# A minibinder against an SHSP domain-containing protein from Carboxydothermus

Target sequence: MRRFDPFREVLDLNRLFAEAFAPIGRGVSIPRVDILDEGDEILVKAELPGIEDKNQIELYVQKDHLIIKGQVKDEMEARNDKIYRKEIFAGSFERVVYLPVEVEPAKATAEYKNGILNIRLKKAQDNLRGFKVDIQ

Starting binder: PKRYRVLSAALPLEDGTKLHPSIIYDENGKFVALRLLHKGKPRPYGEEDADNPLVKQIVEEFRKYQ

In silico complex, binder last:
């Protein structure tokens, strides 16, 4: 018997989502992502403000999804953090982004510019394992 | 060119692992696909699963947080 089976956990989904989205800094989608189908390519744009060093981001591409991992540091842990409101994300993140079509992981490229990680993916013709993509 | 919007969550489970539901909408907000990743094994759901009760519930939960 599986420890977790989505078909058997239907009643718990409301609780799991509510716990995941508690008011203090759990987001549905960190980073936020848009996907464009440009014909021969898929363009994935991930909103990732606050990256100073591209080594803060890891991107892995498989034929049907991406994994975006990384860390955003709070550079201003200053004493003016007499907190009345905290909505800006800082810390570690890991997001799985499923794709609408299969891609070729070995041909993926990525560039970080103006707070956006831009990932270009070629649509696939065969099965490949995921690859680590260097961020430009 | 078609645009897609992707929402996802990282849901911590009692055994210390995470469930990563991911939902894809088209540019009109229509459901395209749902994927669940747990321990590296994805379970894809598409438009043909639109009347599956689990898919409907996950879609409705995501809509609460769009």
């Amino acid at each position: 018997m599986r420890r977790f089976d989505p078909f058997r956990e239907v009643l718990d989904l409301n609780r799991l989502f509510a716990e995941a989205f508690a008011p203090i800094g759990r987001g549905v989608s960190i980073p936020r992502v848009d996907i464009l189908d440009e014909g021969d390519e898929i363009l994935v744009k991930a909103e990732l403000p606050g990256i100073e060093d591209k080594n803060q981001i890891e991107l892995y591409v498989q034929k049907d999804h991406l994994i975006i991992k990384g860390q955003v540091k709070d550079e201003m842990e200053a004493r003016n953090d007499k907190i009345y409101r905290k909505e800006i994300f800082a810390g570690s993140f890991e997001r799985v982004v499923y794709l609408p079509v299969e891609v070729e992981p070995a041909k993926a490229t990525a560039e970080y510019k103006n707070g956006i990680l831009n990932i270009r993916l070629k649509k696939a013709q065969d099965n490949l394992r995921g690859f680590k993509v260097d961020i430009q | 060119p078609k645009r897609y919007r992707v929402l996802s969550a990282a849901l911590p489970l009692e055994d210390g692992t995470k469930l990563h539901p991911s939902i894809i909408y088209d540019e009109n907000g229509k459901f395209v696909a749902l994927r669940l990743l747990h321990k590296g094994k994805p379970r894809p759901y598409g438009e043909e699963d639109a009347d599956n009760p689990l898919v409907k519930q996950i879609v409705e939960e995501f809509r609460k947080y769009q």

All structures and outcomes here were computed rather than measured, so every effect on binding is a prediction.

## The binder's first strand and helix

The L13M/F62I mutant was inferior by the score to the starting design, the initial incumbent. It replaced a branched leucine in the binder's first strand with a flexible methionine, and an aromatic ring in its helix with a smaller aliphatic group. Neither design could be placed reliably on the target, so there were no contacts to explain the result.

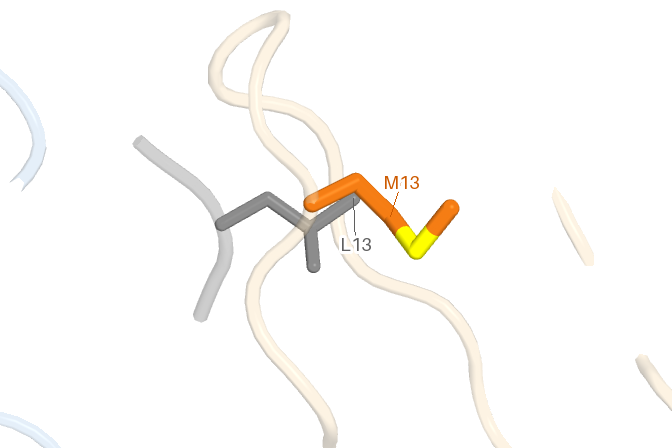
L13M, with the old binder laid onto the new pose and no target residue near enough to draw; in the close-ups the old side chain is gray, the new one orange and target residues blue. In every panel, a dashed line is a polar contact in that particular model; the text counts only contacts that most of the models share.

A9G/I58L reduced predicted binding. The binder lost a methyl group in its first strand, while a helix residue changed only its branching. Glycine generally suits strands poorly, which may have mattered, but the two changes were not separated and the binding mode remained uncertain.

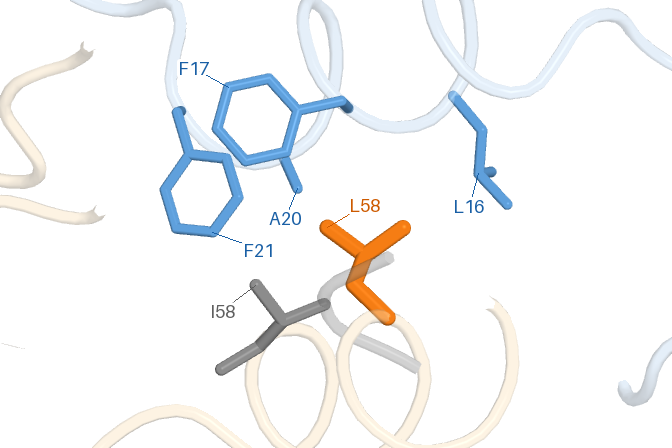
I58L, with the old binder laid onto the new pose, beside target Leu16, Phe17, Ala20 and Phe21.

## Across the binder's sheet

R35E was disfavored by the calculation. It reversed a charge on the binder's third strand. With no trustworthy placement before or after, the loss could not be traced to a broken salt bridge or to repulsion from the target.

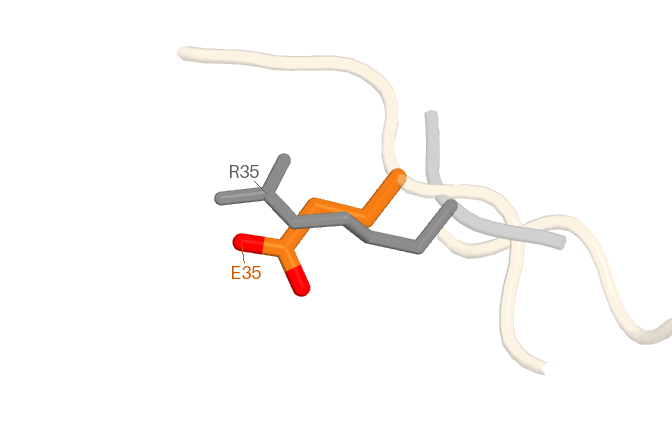
R35E, with the old binder laid onto the new pose and no target residue within drawing range.

L19E was predicted to be damaging. A hydrophobic side chain on the binder's second strand became a carboxylate, which is costly to remove from water. That was a plausible cause, although neither model settled how the two proteins met.

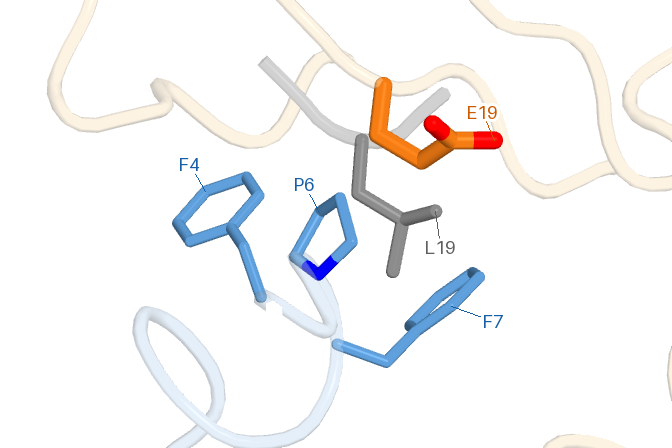
L19E with target Phe4, Pro6 and Phe7.

With P42T, predicted binding was essentially unchanged. Threonine gave the binder's fourth strand a backbone NH and a β-branched side chain, both usually welcome in a sheet. This alone did not produce a convincing complex, and the starting design stayed the incumbent.

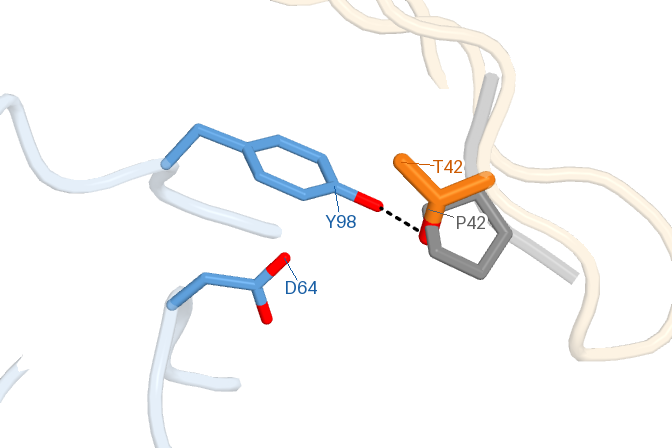
P42T with target Asp64 and Tyr98.

S8V/P42V was far superior by the score and became the incumbent. A well-defined complex appeared where there had been none. Binder Val8, in the first strand, packed against target Arg95 and Val97, and binder Val42, in the fourth, lay against target Tyr98.

Valine favors strand geometry and offers a compact nonpolar surface, suitable for meeting another valine, an aromatic ring or the aliphatic stem of an arginine. The pair may therefore have both firmed up the binder's sheet and improved its fit to the target's. Neither valine was tested alone, and the neutral result for threonine at position 42 could not say how the credit divided.

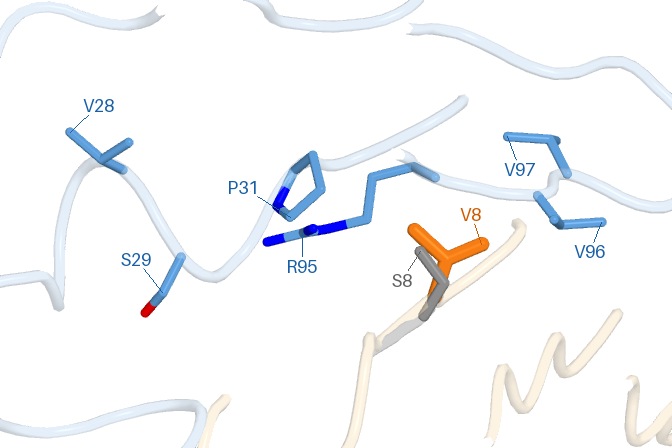
S8V with target Val28, Ser29, Pro31, Arg95, Val96 and Val97.

P21L improved predicted binding further and was carried forward with both valines. In the binder's second strand, Pro21 had only grazed target Phe17, and Leu21 made similarly slight contact with target Val96. Elsewhere, binder Leu36 began to pack against target Phe7. Since the leucine itself touched so little, the benefit was probably indirect: replacing proline restored a backbone NH and may have let the strand and its neighbors settle better.

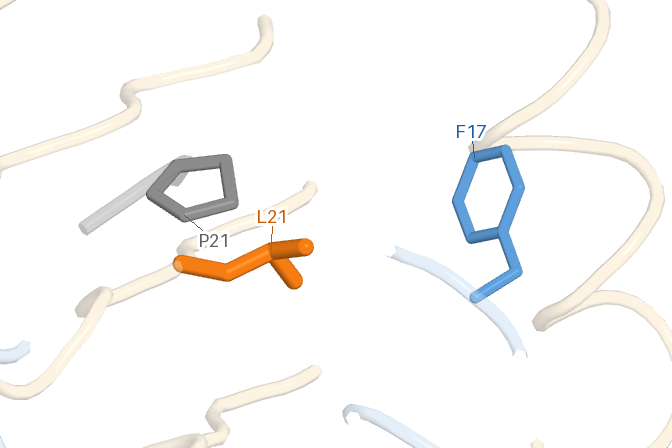
P21L with target Phe17.

T17S was predicted to be tolerated, with no clear gain, and was not kept. Neither side chain at this position in the binder's second strand held a lasting contact with the target. The change retained a hydroxyl and removed a methyl group that the interface apparently did not use.

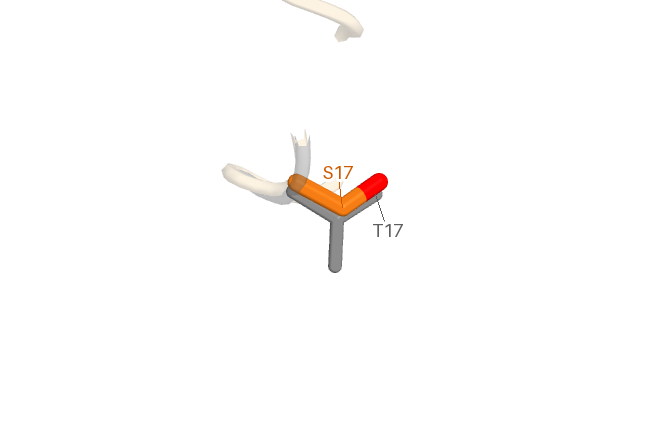
T17S, with no target residue close enough to be shown.

P44N made the modelled interaction weaker. This position in the binder's fourth strand had no consistent target contact as either proline or asparagine, so the contacts did not account for the loss. Proline may have held the local backbone in a useful shape. Removing a proline was evidently no general recipe, despite the result at position 21.

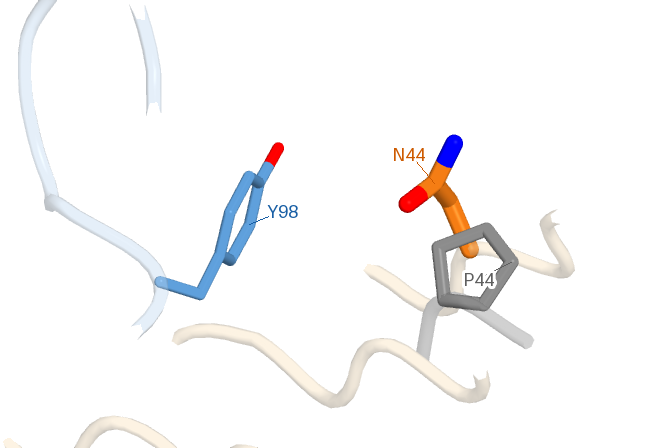
P44N with target Tyr98.

## The rim of the interface

R35N/K64R left predicted binding about where it was, and the incumbent stood. Binder Asn35 packed against target Tyr98 as Arg35 had, suggesting that this contact needed neither a long side chain nor a positive charge, even though glutamate had fared poorly here in the starting design. Position 64 in the binder's helix stayed clear of the target. Contacts from binder Ala10 to target Arg95 and from binder Gln57 to target Leu13 disappeared without an evident net cost.

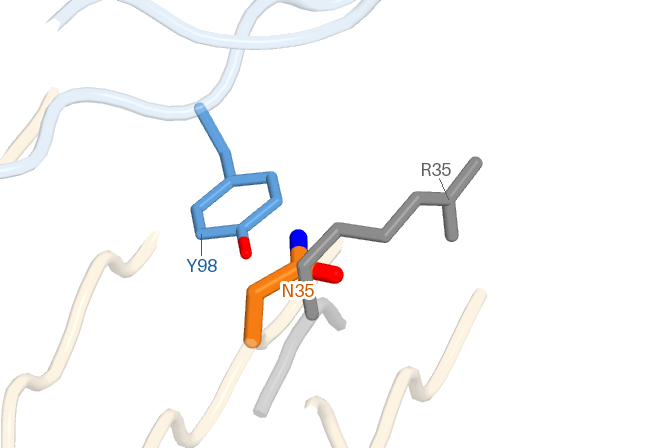
R35N with target Tyr98.

The L7D/E61F mutant was neither superior nor inferior by the score and was set aside. Binder position 7, in the first strand, had no stable target contact either way. In the binder's helix, Glu61 had packed against target Phe17, and Phe61 reached both Phe17 and Asn14 of the target. Binder Phe62 also picked up target Ser29, but the salt bridge between binder Arg5 and target Asp34 was lost. Added packing and lost charge pairing may have cancelled, though the separate effects of the two changes were unknown.

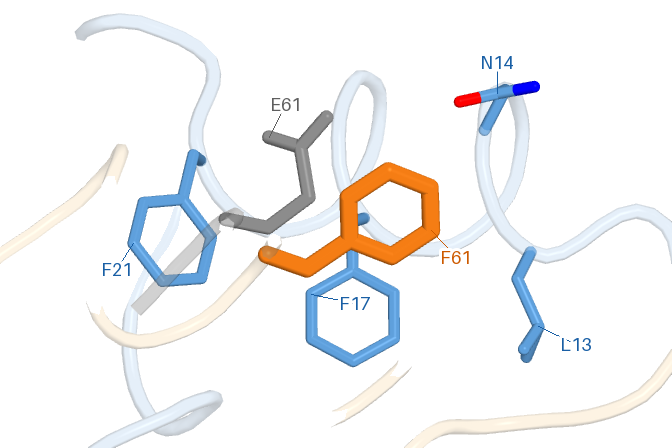
E61F with target Leu13, Asn14, Phe17 and Phe21.

## The binder's second strand

L19E, now made on the S8V/P21L/P42V incumbent, sharply reduced predicted binding. Binder Leu19 had packed against Phe7 in the target's helical region, whereas Glu19 lay against target Leu16 in a shifted complex. Binder Leu36 lost target Phe7 as well, and binder Gln57 lost target Leu13. New contacts from binder Phe62 to target Ala20 and from binder Lys64 to target Phe21 did not compensate.

A carboxylate is a poor partner for phenylalanine or leucine, and it probably disrupted the hydrophobic cluster around target Phe7. Glutamate had now been disfavored here in both backgrounds, consistent with a need for a nonpolar side chain.

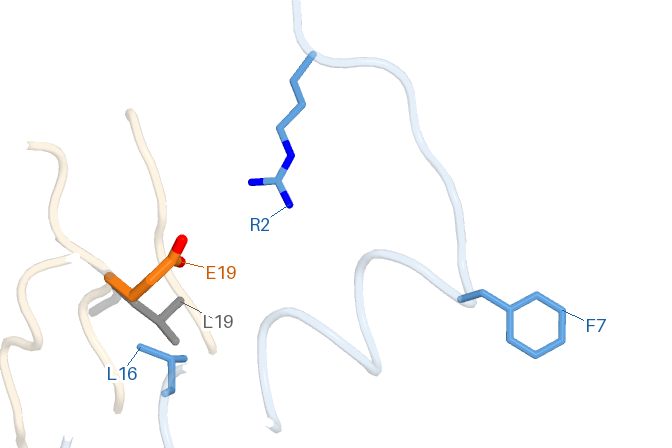
L19E with target Arg2, Phe7 and Leu16.

S22Q/L54P was strongly disfavored by the calculation. In the incumbent, binder Ser22 hydrogen-bonded to the backbone of target Tyr98 and packed against that residue, while Leu54 in the binder's helix just brushed target Leu13. The mutant no longer had a reliable binding mode. Glutamine may have been too long for the serine's place, and proline may have disturbed the helix; either could have been responsible.

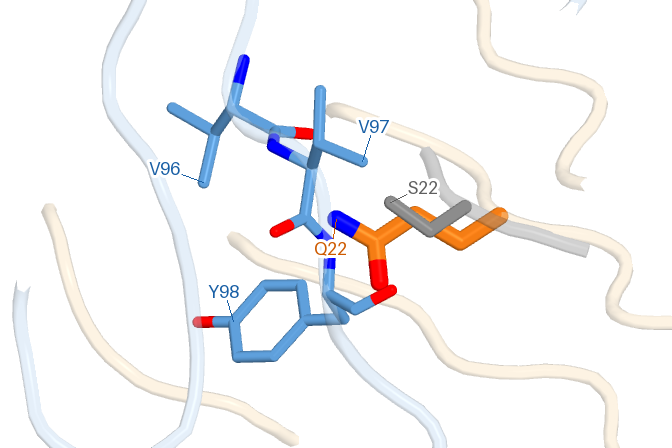
S22Q, with the mutant laid onto the earlier design's pose, beside target Val96, Val97 and Tyr98.

## The binder's N-terminus and loops

R3W/E48D was inferior by the score. At the start of the binder's first strand, Trp3 packed against target Leu36 just as Arg3 had, so the larger ring found no new partner. Binder position 48, in a loop, had no steady contact as either acid. The contacts gave no clear reason for the loss, which could not be assigned to one change.

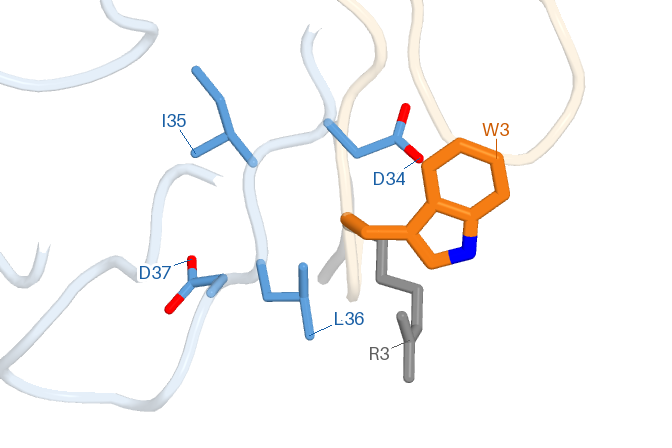
R3W with target Asp34, Ile35, Leu36 and Asp37.

For K2R/N52Q, predicted binding was unchanged, and the incumbent was retained. Binder residue 2 kept its backbone-to-backbone hydrogen bond with target Asp37, as would be expected of a bond that does not involve the side chain. Binder loop position 52 remained uninvolved with the target. Both changes preserved the chemical character of the original residue.

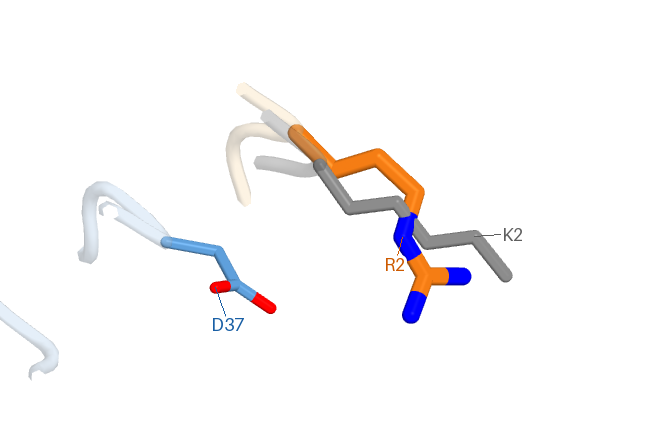
K2R with target Asp37.

E14P was predicted to be tolerated but offered no advantage and was not adopted. Binder Glu14, in a loop, had formed a salt bridge with target Arg15, whereas proline made no lasting target contact. Binder Leu37 meanwhile gained packing against target Tyr98. Either the salt bridge contributed little, as is common for pairs exposed to water, or the new packing and a stiffer loop offset its loss.

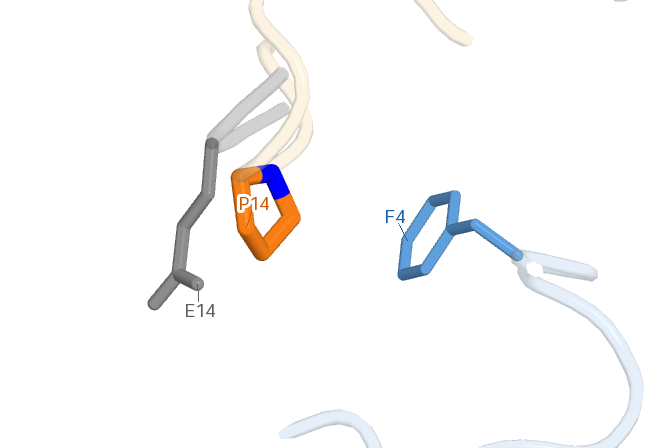
E14P, with the old binder laid onto the new pose, beside target Phe4.

## The binder's first and second strands

L21Y made the modelled interaction much weaker. Binder Leu21 had only a light touch on target Val96, yet with tyrosine the complex could no longer be modelled with confidence. The rigid ring and its hydroxyl may not have fitted a space that accepted proline and suited leucine better. Sparse contact with the target did not mean that there was room to grow.

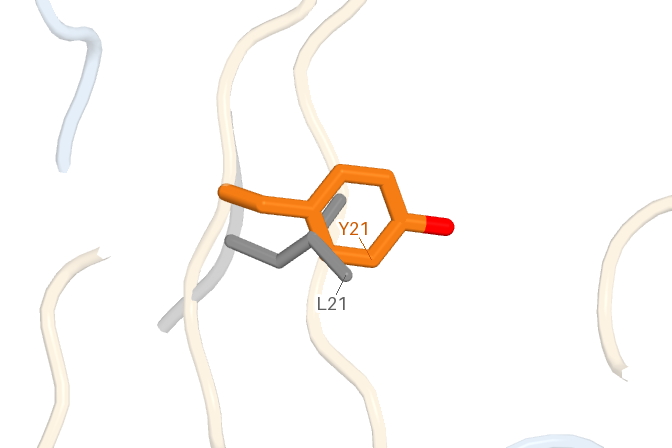
L21Y, with the mutant laid onto the earlier design's pose and no target residue near enough to draw.

S22I was predicted to be severely damaging. Isoleucine removed the hydroxyl and added branched bulk where binder Ser22 had packed against target Tyr98 and hydrogen-bonded to its backbone. No dependable complex remained. This time the change stood alone, showing that replacing the serine could be enough to cause the collapse. Together with the glutamine mutant, it suggested a tight site that needed a small polar residue.

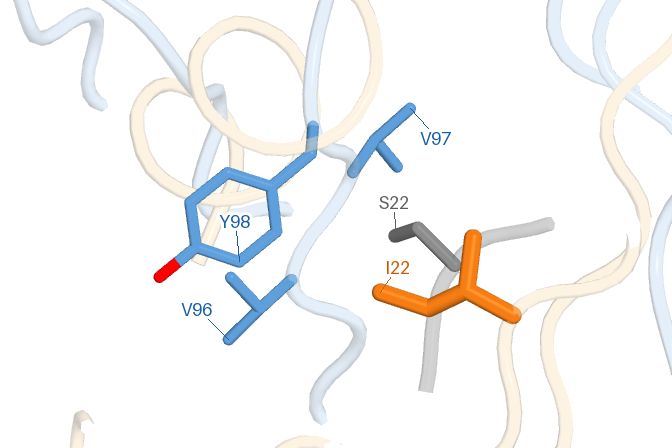
S22I, with the mutant laid onto the earlier design's pose, beside target Val96, Val97 and Tyr98.

L13F left predicted binding about the same and did not displace the incumbent. In the binder's first strand, Leu13 had only skimmed target Leu16, and Phe13 packed against it more fully. However, binder Gln57 lost its contact with target Leu13. The ring seemed to fit this hydrophobic patch while trading one contact for another.

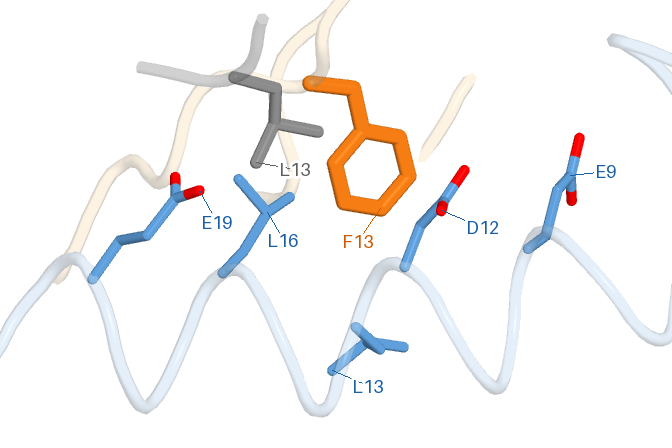
L13F with target Glu9, Asp12, Leu13, Leu16 and Glu19.

## The modelled complex and what the target favors

The best design overall was the S8V/P21L/P42V mutant, which was far superior to the start by the score and had a confidently predicted interface.

Final binder: PKRYRVLVAALPLEDGTKLHLSIIYDENGKFVALRLLHKGKVRPYGEEDADNPLVKQIVEEFRKYQ

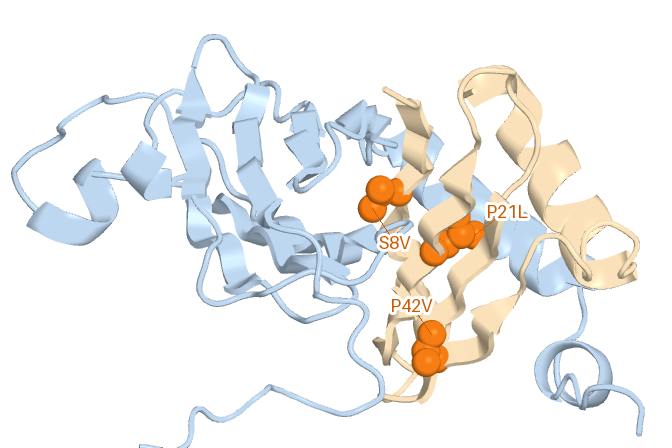
The whole final complex, with the target pale blue, the binder pale orange and the side chains that differ from the start as orange spheres.

The predictions favored a binder that extended the target's sheet. Binder Lys2, Tyr4 and Val6 formed backbone hydrogen bonds with target Asp37, Ile35 and Val33, respectively. Nonpolar side chains accompanied this pairing: binder Tyr4 met target Ile35 and Pro100, binder Val6 met target Val33, Ile35 and Val97, and binder Val8 met target Pro31, Arg95 and Val97. Target Tyr98 was another focus, contacted by binder Ser22, Ile24, Arg35 and Val42. The calculation favored valines at binder positions 8 and 42 as a pair, a small hydrogen-bonding serine at 22, and a medium-sized aliphatic leucine at 21.

On the target's helical side, Phe7 was surrounded by binder Leu19, Leu36, His38 and Arg43, and the predictions favored keeping position 19 hydrophobic. The binder's helix added Gln57, Glu61 and Tyr65 against target Leu13, Phe17 and Phe21, respectively. Extra aromatic surface at binder position 13, or at 61 alongside L7D, brought no net predicted gain, and the salt bridges to target Arg15 and Asp34 were each lost in a mutant that fared no worse.

Above all, the predictions argued against a negative charge at binder position 19, tyrosine at 21 and a bulkier residue at 22. They also favored leaving Pro44 in place, even though it made no steady contact with the target.